Client: What surface does this antibody Fv cover on its target, the copper chaperone CopZ from Flavobacteriaceae?

Target: MNTTVEIQNLKCSGCENTIVRRLNTLEGIRNILVNMEDSTLSFEYDTLLNLEELKRNLRKIGYPITGDANNLTTKTKSYIACAVGSMAK

Starting Fv: VH: QVQLQESGPGLVKPSETLSLTCSISGVSVSDNLSSWIRQSPGKGLEWIGYIYLSELTLYNPSLKSRLTISVDTSKNQFSLKITSVTAADTAVYYCASLDFDDDSLPAYWGQGTPVTVSS VL: EIVLTQSPATLSVSPGGRASLSCRASQSGDIILSWYQQKPGQAPRLVIYGDSARATDISPRFSGSRSGTDFNLTISRMQSGDFAVYFCQQFSPGTTTFGQGTKLEIK

Co-folded model of the target and the binder:
């Protein structure tokens, strides 16, 4: 199954690096693509459980999908994630 | 209960390698932003480096050429190496963690370990 | 590099009084700021993150705010446990820095 979702807090290429690194650890998720201009995430998933786990992980790293809560915690996480991801090697 | 503990030699000779390990209990190193920070006597805090997801690193440019931070997920530990040390590397060294898995973003610090660089 | 300048270097406040600590970033950008408290012989403790969110178990007497590149930590009704050194820390793309600290001491 293929889908595209809009995500919050996307600012820089460092954000993309962090998102890709985290989501590639998830079972049943493949072909992850971040579009910085549209603030969207495209991916393939096998089950609804895989999709819910992806949504949960996006919240944890500070990039909740549009419609999910976006508070000072998720915003702080996204700034830190972007800082560290910008220097990815 | 989450605990971080630094370990390693408290005395290191000039030109040798400073090597420290941070052991974590109560949370997974894999879910955390892990960091090393140091504090010289009478000085402020100086960040050394950060590691996230076992491989995304942010190193202080002033130390980068001498610096390695790595993670051992099987032992729930992360480490610091600084090569070619001088007296300027004498400090209390802290390991710290931010738990991204928790919605309250809790921060944990070790007690700190003093390291002296001296002949 | 973004330099964080804290002022004043030392602030004297009577118990029960109100403290206002400043942290100024040297340039604008996508900056998020945290405040840490450090007592003698102890590791730093996070008190404020996300410019204004209180960390776990931090009293509502602690309040953080931001205006442009100027960040403030306010502590109302000062208690004995609040006298410490306070550091600000920022994250922005590809970097982080600490301020040099403000010592908050009993008047």
């Amino acid at each position: 199954m293929n889908t595209t979702v809009e995500i919050q807090n996307l600012k820089c290429s460092g954000c993309e690096n962090t998102i890709v690194r985290r989501l590639n650890t998830l079972e049943g998720i493949r072909n992850i693509l971040v579009n910085m201009e549209d603030s969207t995430l495209s991916f393939e998933y096998d089950t609804l459980l895989n999709l819910e786990e992806l949504k949960r992980n996006l919240r944890k790293i500070g990039y909740p999908i549009t419609g999910d809560a976006n508070n000072l915690t998720t915003k702080t996480k996204s700034y830190i994630a972007c800082a560290v991801g910008s220097m990815a090697k | 209960q989450v605990q971080l503990q630094e370990s390693g030699p408290g005395l290191v000779k000039p030109s040798e390698t400073l090597s420290l390990t941070c052991s974590i209990s109560g949370v997974s190193v894999s879910d955390n932003l892990s960091s090393w920070i140091r504090q010289s006597p009478g000085k402020g805090l100086e960040w050394i480096g950060y590691i996230y997801l076992s491989e995304l690193t942010l190193y202080n440019p002033s130390l980068k050429s001498r610096l390695t931070i790595s993670v051992d997920t099987s032992k729930n530990q992360f480490s610091l190496k600084i090569t070619s040390v001088t007296a300027a590397d004498t400090a209390v060294y802290y390991c710290a963690s931010l738990d991204f898995d928790d919605d309250s973003l809790p921060a944990y610090w070790g007690q700190g370990t003093p390291v002296t660089v001296s002949s | 590099e973004i330099v964080l300048t804290q002022s004043p270097a030392t602030l004297s406040v009577s118990p029960g009084g109100r403290a206002s600590l400043s942290c100024r970033a040297s340039q604008s950008g996508d900056i998020i700021l945290s405040w840490y408290q450090q007592k003698p012989g102890q590791a730093p403790r996070l008190v404020i993150y996300g410019d204004s969110a209180r960390a776990t178990d931090i009293s509502p007497r602690f309040s953080g705010s931001r205006s442009g590149t100027d960040f403030n930590l306010t502590i109302s009704r000062m208690q004995s446990g609040d006298f410490a050194v306070y550091f600000c820390q920022q994250f922005s793309p590809g970097t982080t820095t600490f301020g040099q600290g403000t010592k908050l001491e009993i008047k």

Consultant: A mostly helical one, where the hydrophobic I80, A81, A83 and V84 are accompanied by the basic R21, R22, K60 and K77. Binder residues carry HC or LC for heavy or light chain, target residues have no prefix, and numbering runs sequentially along each chain. All structures and binding outcomes here are computed estimates, with nothing measured.

Client: What does HC F100P + LC Y49W do?

Consultant: HC F100 lies against K77 and I80, while LC Y49 touches T76 and hydrogen-bonds to T73. The design scores far below its parent, the starting Fv. Proline keeps only a backbone bond to K77, and tryptophan meets L72 and T73 without the hydrogen bond. Either loss could be responsible.

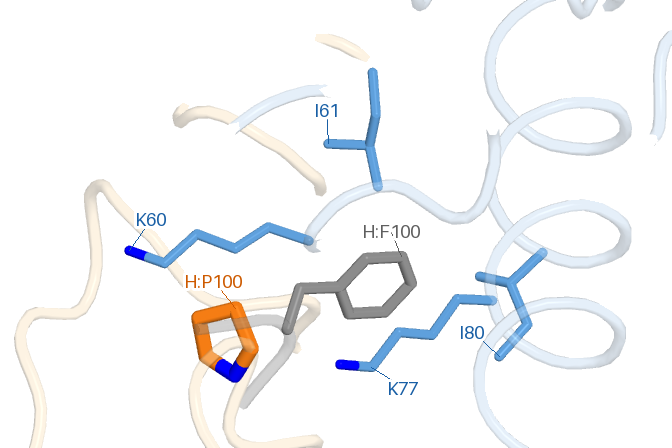
HC F100P near K60, K77 and I80, with the old side chain gray, the new one orange and target residues blue. Here and below, any dashes link polar atoms that lie close in one sampled model; the text goes by what most predictions agree on, which may be fewer bonds.

Client: And HC D31E + HC L105F?

Consultant: HC D31 forms a salt bridge with R22, and HC L105 rests on T76 and K77. This scores level with the parent, which stays. Phenylalanine adds T73 and I80, but glutamate finds no steady partner and HC D101 loses its K60 bridge, so gains and losses may cancel.

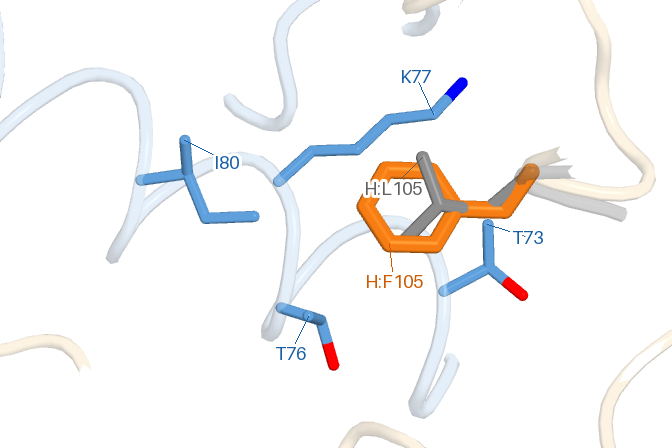
HC L105F beside T73, T76, K77 and I80.

Client: How about HC N32S + HC L56R?

Consultant: HC N32 has no steady contact, and HC L56 touches T18, R21 and A88. The pair scores above the parent and becomes the new parent. Arginine lies along R21 and V84 and hydrogen-bonds to the M87 backbone, while HC D31 gains a bridge to K60. That may outweigh the like charge of R21, though the serine could also help indirectly.

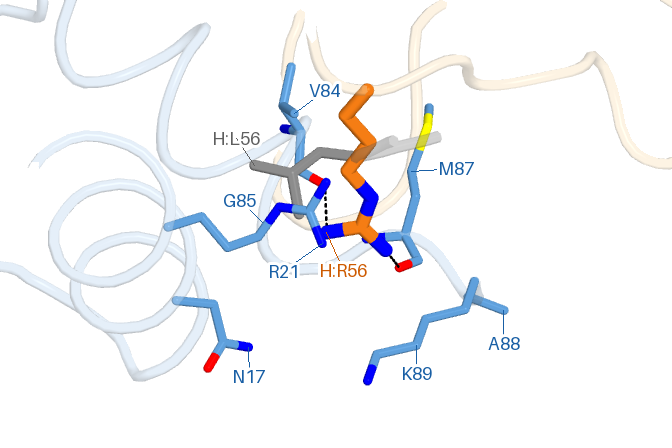
HC L56R near R21, V84, M87 and A88.

Client: What about HC Y52F + HC S54G + LC I31M?

Consultant: HC Y52 sits against T18, I80, A81 and V84, HC S54 has no steady partner, and LC I31 grazes Y79. The result falls below the parent. Without the hydroxyl, the ring keeps A81 and V84 but loses T18 and I80, a plausible cost.

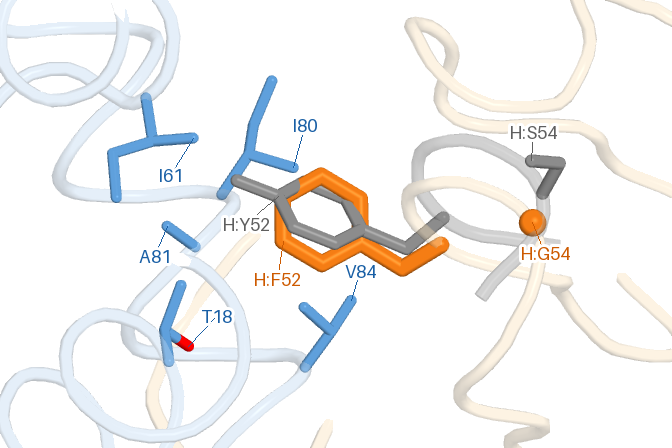
HC Y52F + HC S54G with T18, I80, A81 and V84.

Client: And just HC S54G + LC I31M?

Consultant: The old residues offer only that light touch on Y79. This one scores about even with the parent and is not kept. Methionine likewise just brushes Y79, and glycine adds no contact. The comparison points to HC Y52F for the previous drop.

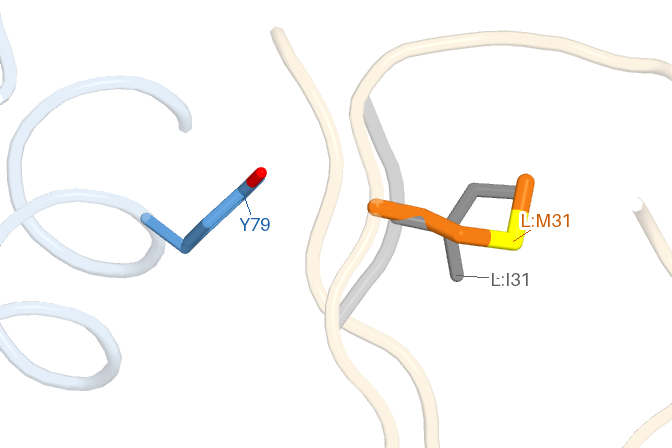
LC I31M beside Y79.

Client: What of HC Y52F + LC I31M?

Consultant: The tyrosine spans T18 and the hydrophobic patch, and the isoleucine skims Y79. Together the swaps score below the parent. The ring again gives up T18 and I80, and HC E55 loses its bridge to R22, so the drop does not require HC S54G.

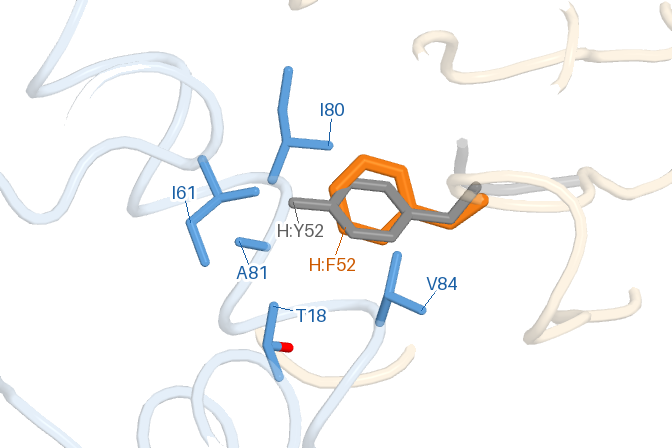
HC Y52F facing T18, I80, A81 and V84.

Client: How does HC Y52F + LC A53N fare?

Consultant: Besides that same tyrosine, it replaces an alanine touching L72. It scores far below the parent. Phenylalanine holds A81 and V84, and asparagine still reaches L72, but LC G94 loses its backbone bond to A83. A polar amide may suit the leucine poorly, though that swap is not isolated.

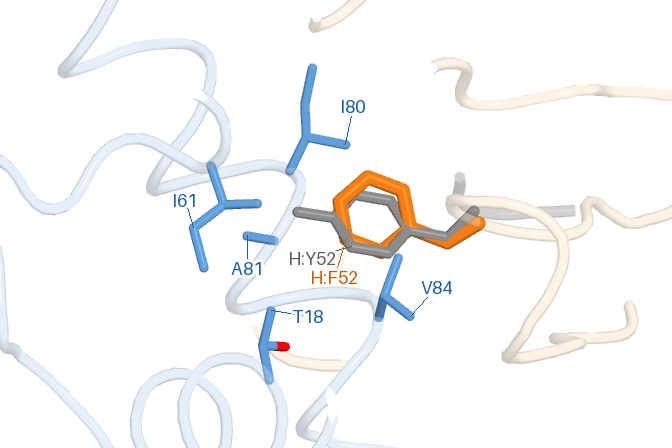
HC Y52F among T18, I61, I80, A81 and V84.

Client: And HC Y52R + HC S104A?

Consultant: HC Y52 covers the hydrophobic patch, while HC S104 only skims T73. The design lands far below the parent. Arginine abandons the ring's contacts and sits near R21 and R22, and alanine has no steady partner. Lost packing and charge repulsion are the likely causes.

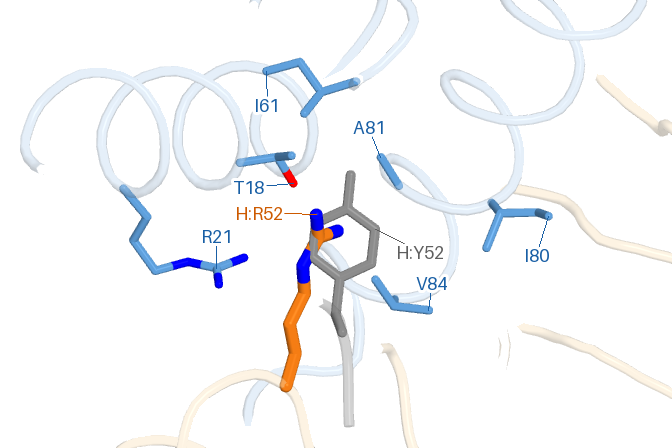
HC Y52R near T18, R21, I80 and V84.

Client: What happens with HC V29I + HC Y52F + LC I31M?

Consultant: HC V29 makes no steady contact, HC Y52 reaches T18 and the patch, and LC I31 grazes Y79. This scores below the parent. HC I29 adds no contact of its own, and new bonds from HC S30 and HC D31 to R22 apparently fail to offset the ring's reduced reach.

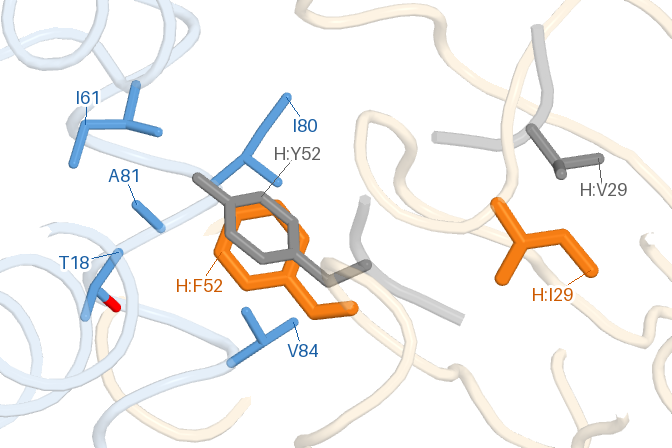
HC Y52F + HC V29I with T18, I80, A81 and V84.

Client: And HC L58F + HC F100H + LC I32L?

Consultant: HC L58 touches V84 and M87; HC F100 touches K60, K77 and I80; LC I32 touches T76 and Y79. The trio comes in below the parent. LC L32 keeps its partners, but HC F58 loses V84, and the smaller, more polar histidine retains only K77. Thinner hydrophobic coverage probably hurts.

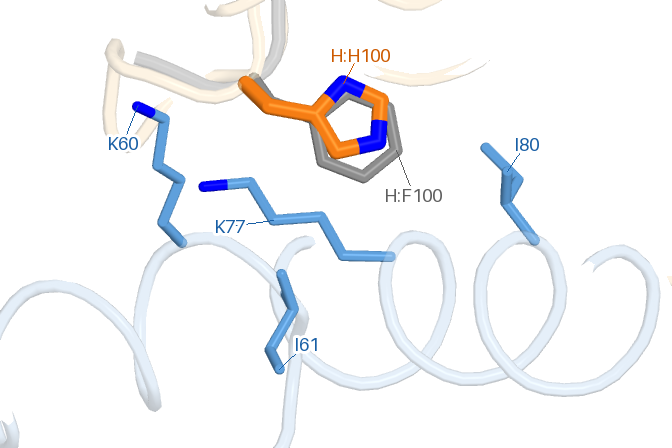
HC F100H beside K60, K77 and I80.

Client: What about HC S30A + HC L53N?

Consultant: HC S30 brushes R22 and K60, and HC L53 leans on R22. This design scores far below the parent. Neither replacement holds a steady contact, and HC R56 trades its M87 bond for one to T18. Leucine against the aliphatic stem of R22 may help seat the loop.

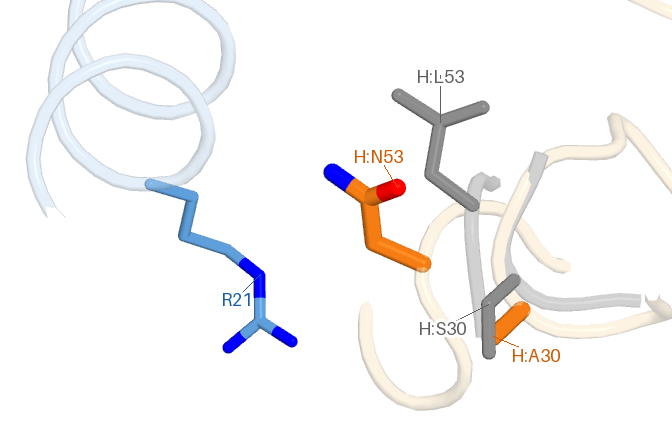
HC L53N + HC S30A near R21, with the old binder laid onto the new pose.

Client: How does HC Y52F + LC T96V do?

Consultant: The tyrosine lies across T18 and the patch, whereas LC T96 has no steady contact. It scores on a par with the parent, which is retained. Phenylalanine again keeps A81 and V84, and valine gains no partner. Valine seems to compensate, but the contacts do not explain how.

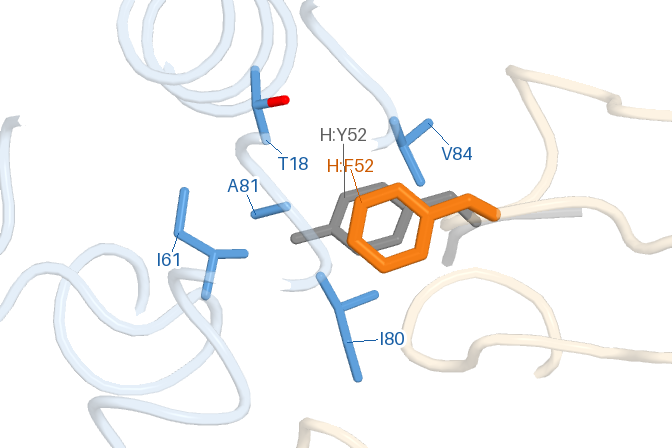
HC Y52F alongside T18, I80, A81 and V84.

Client: And HC L53V + LC G50E + LC T96R?

Consultant: HC L53 rests on R22, LC G50 lightly meets L72 and T76, and LC T96 has no steady partner. The combination scores far below the parent. The complex cannot be modelled reliably, so its contacts are unknown. Glutamate might crowd the helix where glycine fits, but any of the swaps could be at fault.

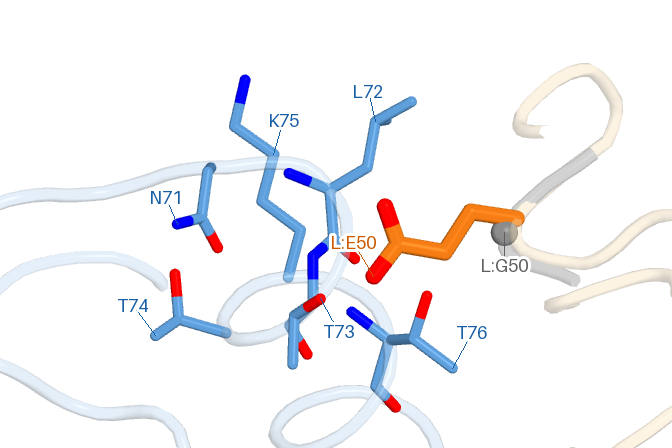
LC G50E near L72, T73 and T76, with the variant laid onto the parent's pose.

Client: What does HC Y52F + HC F100G + LC F91H give?

Consultant: All three old rings touch I80, and HC F100 also meets K60 and K77. The outcome is far below the parent. HC F52 reaches T18, I61, A81 and V84, and LC H91 keeps I80, but glycine offers only its backbone bond to K77. Losing that ring is the likeliest cause.

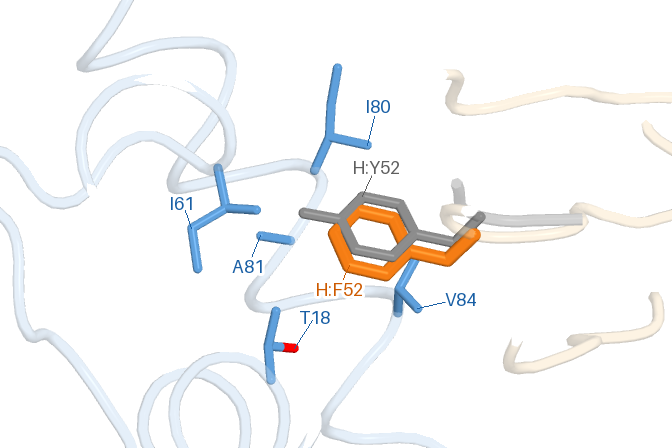
HC Y52F with T18, I61, A81 and V84.

Client: And HC R56L + HC F100E?

Consultant: HC R56 contacts R21, V84 and the M87 backbone, while HC F100 covers K60, K77 and I80. This scores far below the parent. Leucine resumes its original contacts, and glutamate bridges to R22. That bridge seems a poor trade for aromatic packing, though the reversion may contribute.

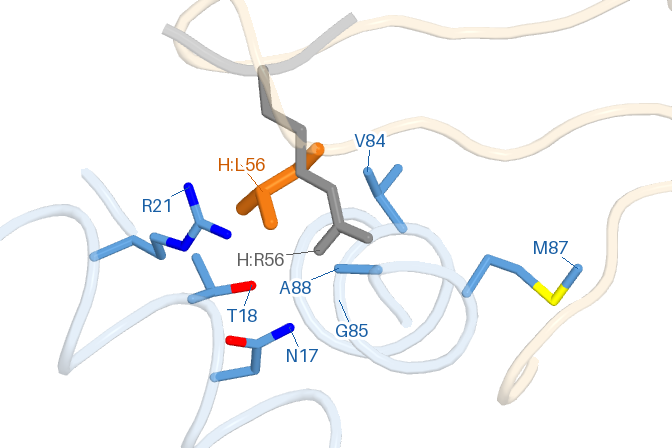
HC R56L near T18, R21, V84, M87 and A88.

Client: What about HC Y52F + LC I31M + LC T96V?

Consultant: HC Y52 touches T18, I80, A81 and V84, LC I31 grazes Y79, and LC T96 has no steady contact. The design scores above the parent and replaces it. HC F52 keeps A81 and V84, the LC M31 backbone hydrogen-bonds to Y79, HC S30 and HC D31 engage R22, and HC E55 bridges to R21. Omitting either LC swap removes the gain, so they appear to cooperate, perhaps by adjusting the loops, since valine still has no target partner.

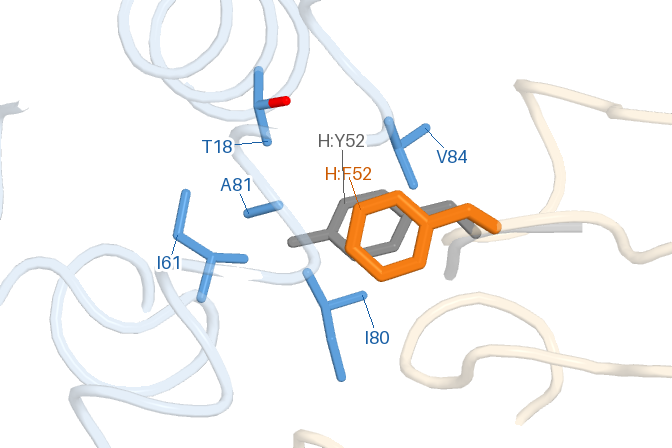
HC Y52F next to T18, I80, A81 and V84.

Client: Which design is best overall?

Consultant: That one, which carries HC N32S + HC Y52F + HC L56R + LC I31M + LC T96V. It scores far above the start in predicted binding, with a confidently modelled interface.

Its sequence: VH: QVQLQESGPGLVKPSETLSLTCSISGVSVSDSLSSWIRQSPGKGLEWIGYIFLSERTLYNPSLKSRLTISVDTSKNQFSLKITSVTAADTAVYYCASLDFDDDSLPAYWGQGTPVTVSS VL: EIVLTQSPATLSVSPGGRASLSCRASQSGDMILSWYQQKPGQAPRLVIYGDSARATDISPRFSGSRSGTDFNLTISRMQSGDFAVYFCQQFSPGTVTFGQGTKLEIK

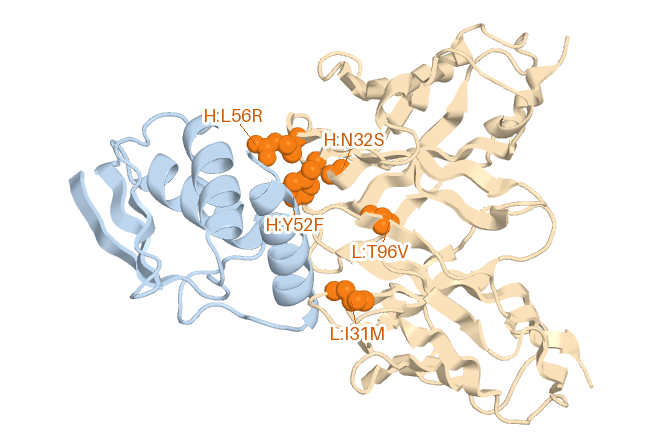
The whole final complex, with the target pale blue, the binder pale orange and side chains that differ from the start as orange spheres.

Client: So what does this target want from a binder?

Consultant: The predictions favor aromatic rings over the hydrophobic patch: HC F100 against K77 and I80, LC F91 against I80 and A83, and a ring at HC 52 against A81 and V84. Phenylalanine there matches or beats the tyrosine parent only alongside LC T96V, and does best with LC I31M added.

Around that core, they favor the acidic HC D31, HC E55 and HC D101 facing R21, R22 and K60, with LC Y49 bonding to T73 and backbone bonds to R22, K77 and Y79. HC R56, introduced with HC S32, is accommodated despite nearby R21.

They disfavor arginine at HC 52, anything tried in place of HC F100, and shorter or polar replacements for HC L53. Those warnings come from combined swaps, so each remains an inference.